# Designing a minibinder against flagellar protein FlbD

The target, flagellar protein FlbD from Actinomycetota: MIIVHRLKGEQFFLNADLVESVESTPDTVVTLVDGRRMVVSDTPQEIAQRVVEFRAAILVSASQLRDEHGGSVVSLRPDDGFAP

The starting design, an 87-residue minibinder: SIINLIDRIIERLKDPSDEELKEILNDMKELLKLMEDEQSKEIAEEIVESLEEAIRMKSKWQKEQEILAIIIGLKILKQVVIKKMNQ

Predicted starting complex, target first:
Amino acid sequence: MIIVHRLKGEQFFLNADLVESVESTPDTVVTLVDGRRMVVSDTPQEIAQRVVEFRAAILVSASQLRDEHGGSVVSLRPDDGFAP
Amino acid sequence: SIINLIDRIIERLKDPSDEELKEILNDMKELLKLMEDEQSKEIAEEIVESLEEAIRMKSKWQKEQEILAIIIGLKILKQVVIKKMNQ
Repeated sequence: MIIVHRLKGEQFFLNADLVESVESTPDTVVTLVDGRRMVVSDTPQEIAQRVVEFRAAILVSASQLRDEHGGSVVSLRPDDGFAP
Repeated sequence: SIINLIDRIIERLKDPSDEELKEILNDMKELLKLMEDEQSKEIAEEIVESLEEAIRMKSKWQKEQEILAIIIGLKILKQVVIKKMNQ
């Protein structure tokens, strides 16, 4: 699940698995696999980045980069991965 | 070397065809067999599963986002492998 915003600022939870496409014309339109469309205030790039980050966090959730308590998601950028 | 194999897979993922995704999946499964560290194995296993999911995705947009996430996962795997080699 990722958070997106309707034009008036209302938060909406979007299941990324249901997204068919994301287009800007000029407002951002999210088209779902069932044909429904939603207009959101987030840019297509912001939505794509949130989906990618969510999917990448799943890939590394079994890594050993977080503690059981209080650990945060480690940066997905390579610069944090070089520290001895 | 394992690092070179990872770098080649990342490059091939920049604009892959469906057939190339299947080849990369097979190559990733072979790479997984070379992993001896538990952290590297877990990351590589998740990458294999994500490649299988990307192949099954019908949405082009979904497939593109999954492939980008796989590239991030491969970069993290590379860092873990490098760190192990330095210890």

The site on FlbD includes a stretch from Ala16 to Val22, a helix running from Ile47 to Val60, and the loop that follows. The binder faces it with its third and fourth helices and the loop between them. Every structure and binding effect here is a model's prediction, and experiments might show something different. Each variant is built on the current lead, the best design so far, and compared with it.

## Helix 4's polar contacts and the helix 3 edge

Q: What happens on changing binder glutamine 62 to glycine, in helix 4?

A: Predicted binding is weaker, so the starting design remains the current lead. Gln62 hydrogen-bonds to the target backbone at Ala16 and Val19 and to target Arg55, linking two parts of the site. Glycine only grazes Ala16 and Val19. Binder Ser59 also loses its hydrogen bond to target Glu20, and binder Glu53 nears the like-charged target Asp17. The missing glutamine amide, both a donor and an acceptor, is the likely cause.

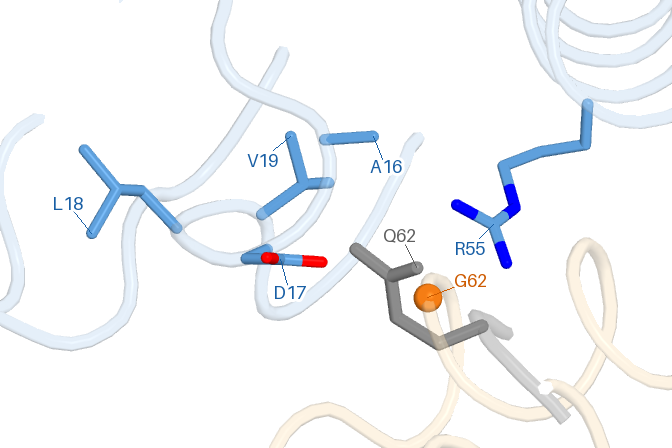
Glutamine 62 to glycine, with the old side chain in gray, the new residue in orange, and target residues including Ala16, Val19 and Arg55 in blue. These views use one predicted model apiece and draw its polar contacts as dashes; the text counts only contacts that most of the models share.

Q: How does the design respond to changing glutamate 46 to arginine, in helix 3?

A: The modelled interaction gets stronger, and this variant becomes the current lead. Both side chains rest against target Leu59, so the visible gains lie elsewhere. Binder Gln39 hydrogen-bonds to target Asp67, binder Glu42 forms a salt bridge with target Arg66, and the backbone of binder Gln62 bonds to target Arg55, though Gln62 stops touching Asp17. Arginine may help helix 3 settle against the target's loop.

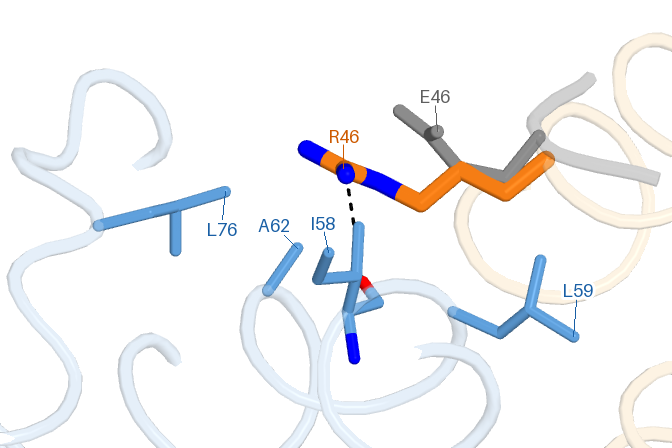
Glutamate 46 to arginine, beside target Ile58, Leu59 and Ala62.

Q: What about glutamine 39 to tyrosine, earlier in the same helix?

A: This variant is predicted to bind more tightly and takes over as the current lead. Gln39 touched target Ser63 and bonded to Asp67. Tyrosine instead lies against target Val60 and hydrogen-bonds to its backbone, a good fit for a nonpolar ring with a polar tip. Binder Ile43 leaves target Ser63, but binder Arg46 gains bonds to the target backbone at Leu59 and Ser61, so the two edited residues seem to cooperate.

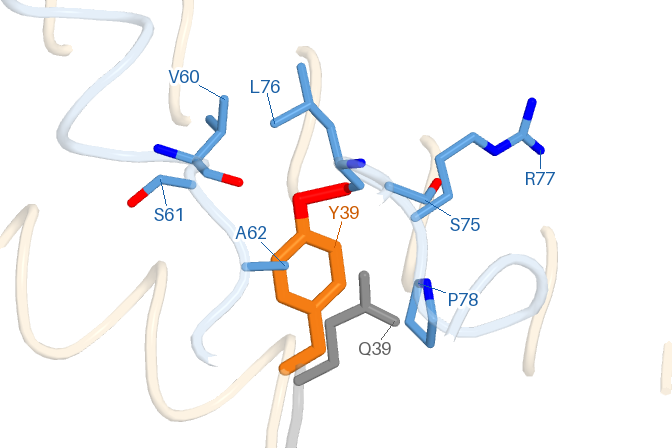
Glutamine 39 to tyrosine, with target Val60, Ser61, Ala62 and Leu76.

Q: What follows from changing arginine 46 to lysine together with glutamate 66 to arginine, in helix 4?

A: The pair comes out behind in the prediction and is dropped. Lysine still touches target Leu59 but loses arginine's hydrogen bonds to target Ile58, Leu59 and Ser61. At binder position 66, a salt bridge with target Arg55 gives way to neighbouring positive charges, and the backbone bond from binder Gln62 to Arg55 also goes. Either edit could be responsible.

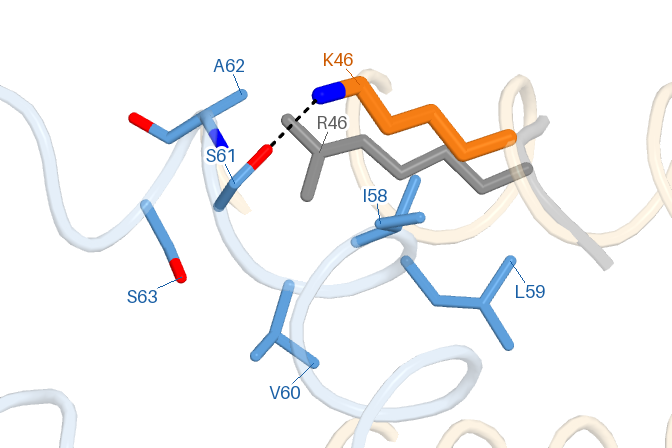
Arginine 46 to lysine, near target Ile58, Leu59 and Ser61.

Q: With Tyr39 in place, what is the effect of returning arginine 46 to glutamate?

A: Predicted binding is much weaker, and Arg46 stays. Glutamate keeps the contact with target Leu59, but it cannot donate hydrogen bonds to backbone carbonyls as arginine can. Binder Tyr39 also slips from target Val60 to Ser63, and binder Glu42 loses its bond to Ser63. This suggests that Arg46 helps hold its neighbours in position.

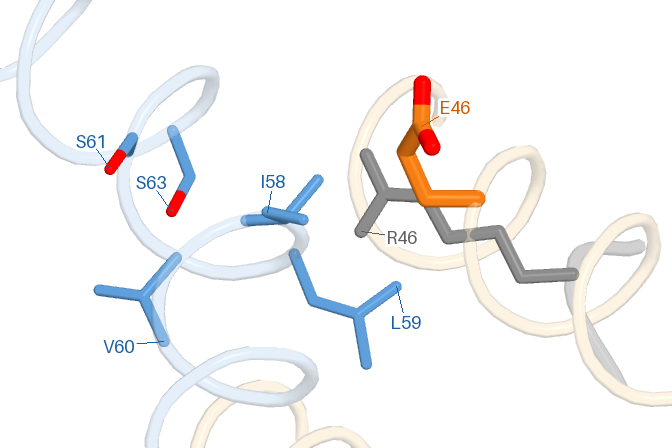
Arginine 46 to glutamate, alongside target Ile58, Leu59 and Ser61.

## The face of helix 4 and its helix 3 neighbours

Q: What does changing glutamine 65 to tryptophan do, in helix 4?

A: It is expected to reduce affinity sharply, and the current lead is kept. Gln65 lies against Val51 on the target helix. With tryptophan, the prediction finds no reliable placement for the binder, so there are no new contacts to read. A rigid double ring may be too bulky here, even beside a hydrophobic residue.

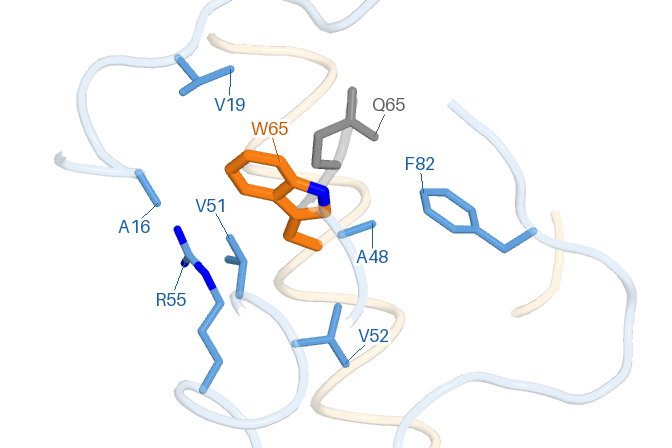
Glutamine 65 to tryptophan, with target Ala48, Val51, Val52 and Arg55.

Q: And glutamate 38 to aspartate, in helix 3?

A: Predicted binding is about the same, and the edit is not carried forward. Neither residue makes lasting contact with the target, so shortening the side chain while keeping its charge probably goes unnoticed at the interface.

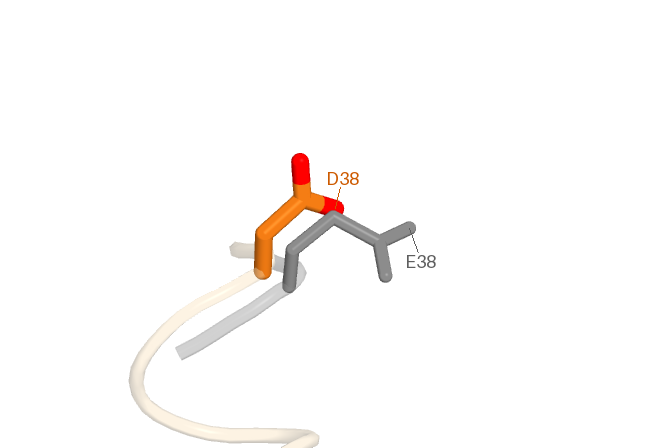
Glutamate 38 to aspartate, with no target residue near enough to be drawn.

Q: How does arginine 46 to leucine fare when combined with glutamine 62 to arginine?

A: The modelled interaction gets far weaker, and neither edit is kept. Leucine touches target Leu59 but has no side-chain hydrogen bonds to offer, and binder Tyr39 again leaves target Val60. Binder Arg62 loses glutamine's bonds and brings a positive charge close to target Arg55. Both parts of the interface are disturbed, so the loss cannot be assigned to one edit.

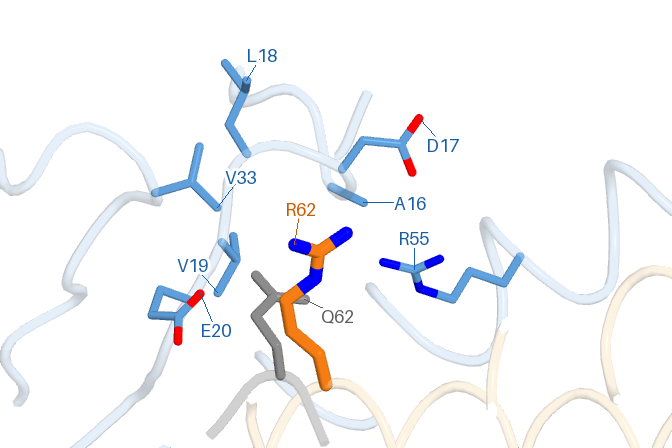
Glutamine 62 to arginine, among target Ala16, Asp17, Val19 and Arg55.

Q: What if the only edit is glutamine 62 to valine?

A: The variant is predicted to bind much more weakly, so Gln62 remains. Valine hardly reaches target Ala16, Val19 or Arg55, and binder Glu42 loses its bond to target Ser63. Like glycine and arginine, valine fails to reproduce the glutamine's hydrogen bonds, which points to a need for a neutral polar group of the right reach.

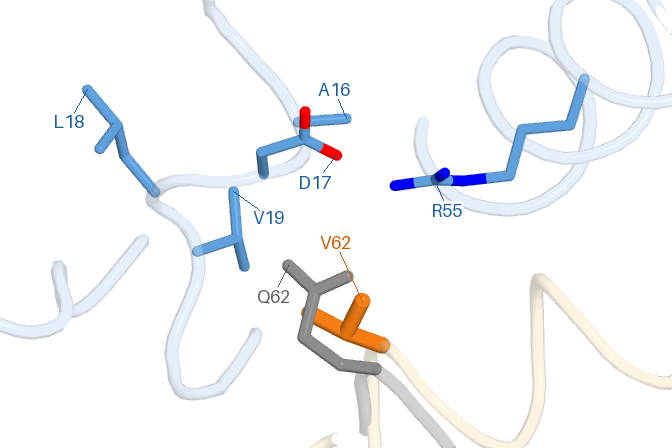
Glutamine 62 to valine, facing target Ala16, Val19 and Arg55.

Q: Further along helix 4, what comes of changing alanine 69 to arginine?

A: This edit comes out far behind in the prediction and is set aside. Alanine nestles against target Val52, Arg55 and Ala56, whereas the arginine variant has no dependable binding position. The likely trouble is a long, positive side chain where the helices come close, right beside the target's own arginine.

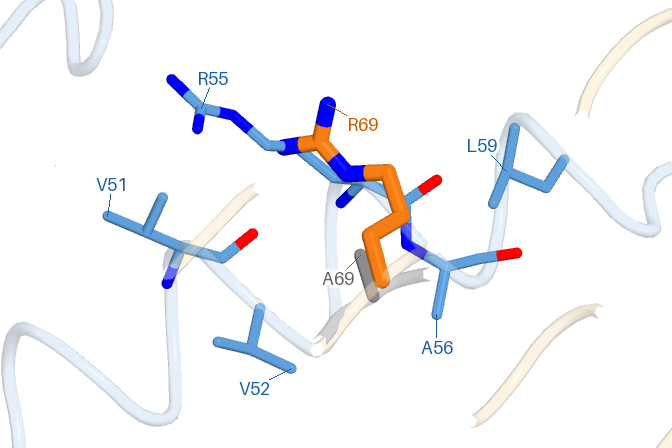
Alanine 69 to arginine, overlaid on the earlier design's pose, with target Val52, Arg55 and Ala56.

Q: What is the result of pairing tyrosine 39 to glutamate with arginine 46 to leucine?

A: Predicted binding is much weaker, leaving the current lead unchanged. Glutamate gives up tyrosine's hold on target Val60 and only brushes Ser63, while leucine retains just the contact with target Leu59. Bonds from binder Glu42 to target Ser63 and from the binder Gln62 backbone to target Arg55 vanish too. Helix 3 appears to lose its attachment to the target backbone, though each edit's share is unknown.

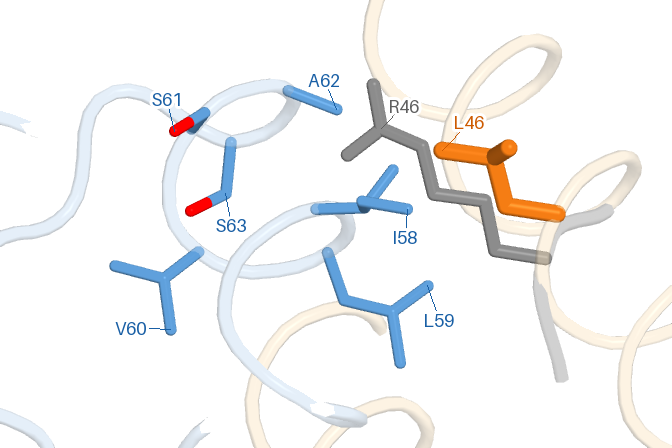
Arginine 46 to leucine, next to target Leu59, Val60 and Ser61.

Q: What happens near the start of helix 4 on changing tryptophan 61 to leucine?

A: The edit is expected to reduce affinity greatly, and Trp61 stays. Its ring spans target Val19, Ser21, Val22, Ile47, Ala48 and Val51, a largely hydrophobic patch between strand and helix. Leucine merely skims Val19, Glu20 and Ser21, and binder Tyr39, Arg46 and Ser59 lose contacts as well. Leucine is hydrophobic too, but it seems too small to fill this space.

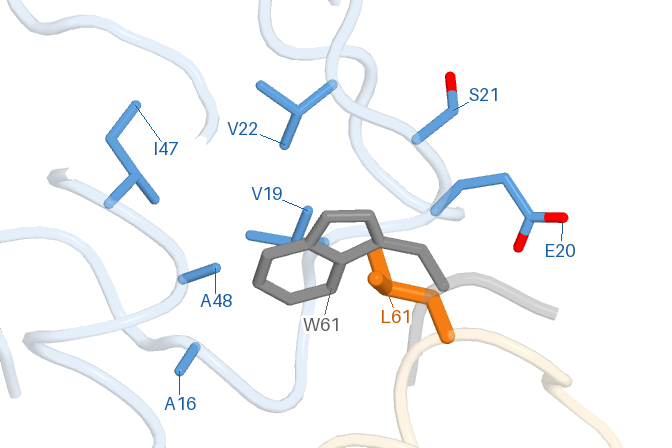
Tryptophan 61 to leucine, amid target Val19, Ser21, Val22, Ile47 and Ala48.

## The connecting loop and the helices on either side

Q: How does the binder fare with serine 59 to alanine, in the connecting loop, plus leucine 68 to lysine, in helix 4?

A: Predicted binding is stronger, and both edits enter the current lead. Alanine still rests on target Glu20 but lacks serine's hydrogen bond to its backbone. Lysine lies against target Val52 as leucine did, presumably using its hydrocarbon stem while its charge faces water. The contacts do not explain the gain, and neither edit can be credited alone.

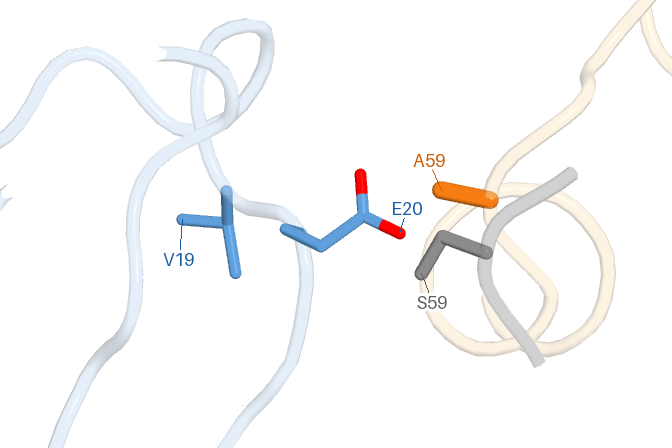
Serine 59 to alanine, beside target Val19 and Glu20.

Q: On this design, what does arginine 46 to leucine do by itself?

A: The modelled interaction gets much weaker, so arginine is retained. Leucine touches target Ile58 and Leu59, but the hydrogen bonds to Leu59 and Ser61 disappear and the binder shifts. Binder Tyr39 moves from target Val60 to Ser63 and Arg66. Every residue tried here touches Leu59, so arginine's hydrogen bonds are probably what set it apart.

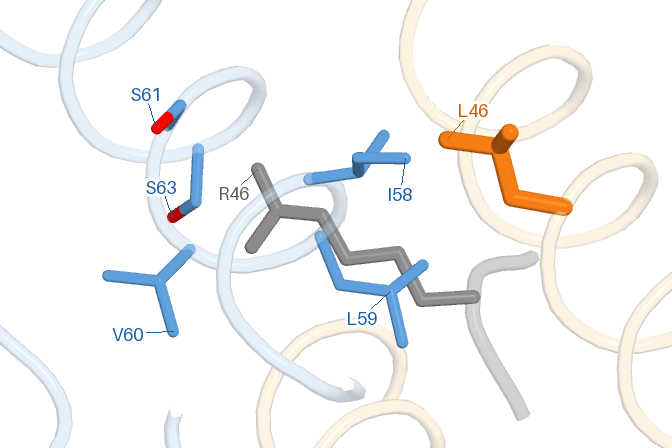
Arginine 46 to leucine, with target Ile58, Leu59 and Ser61.

Q: With Ala59 and Lys68 present, what is the outcome of glutamine 65 to tryptophan?

A: The variant again falls far behind in the prediction and is discarded. Gln65 now fits against target Ala48 and Val51, while tryptophan once more leaves the binder's placement uncertain. The repeat on a second design supports the idea that room here is limited.

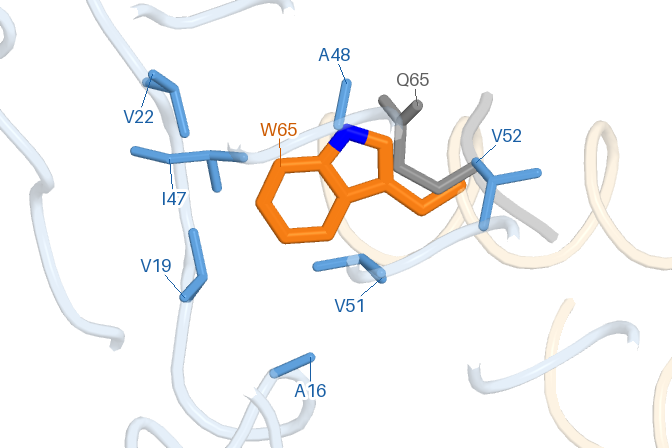
Glutamine 65 to tryptophan, near target Ala48, Val51 and Val52.

Q: What does glutamate 66 to arginine do on its own?

A: The variant is predicted to bind more weakly, and Glu66 stays. Arginine touches target Arg55, but a like-charge pairing replaces the salt bridge. Binder Ile47 gains contact with target Leu59, while binder Ala59 and Gln65 lose target Glu20 and Ala48, respectively. Charge repulsion is the likely reason, and it may have contributed when this edit was paired with Lys46.

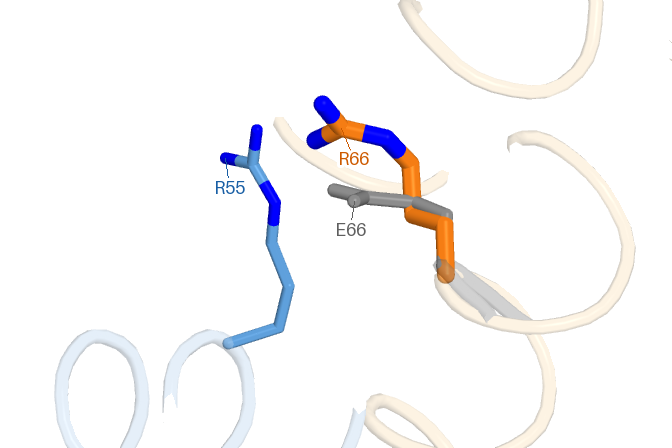
Glutamate 66 to arginine, opposite target Arg55.

## The whole interface

The best design overall carries glutamine 39 to tyrosine, glutamate 46 to arginine, serine 59 to alanine and leucine 68 to lysine. It is predicted to bind far more tightly than the starting design, and its interface is modelled with confidence.

Its sequence: SIINLIDRIIERLKDPSDEELKEILNDMKELLKLMEDEYSKEIAERIVESLEEAIRMKAKWQKEQEIKAIIIGLKILKQVVIKKMNQ

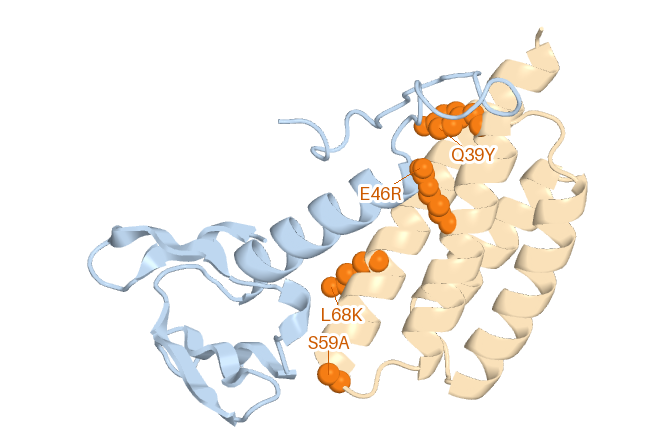
The final complex, with the target in pale blue, the binder in pale orange, and side chains that differ from the start as orange spheres.

On helix 4, the predictions favor a large aromatic residue at binder position 61, filling the patch between the target's strand and helix. They favor glutamine at 62, to bond with target Ala16, Val19 and Arg55, and an acidic residue at 66, to pair with Arg55. Slim Gln65 and small Ala69 suit the close approach to the target helix.

On helix 3, they favor Arg46 and Tyr39, which hydrogen-bond to the target backbone from Leu59 to Ser61 while lying against its nonpolar side chains. Ala59 and Lys68 are supported only as a pair, and position 38 appears to tolerate a conservative edit.

The predictions argue against positive charges facing target Arg55, bulky side chains at binder positions 65 and 69, a smaller residue at 61, and trading the hydrogen bonds at 46 or 62 for nonpolar contact alone.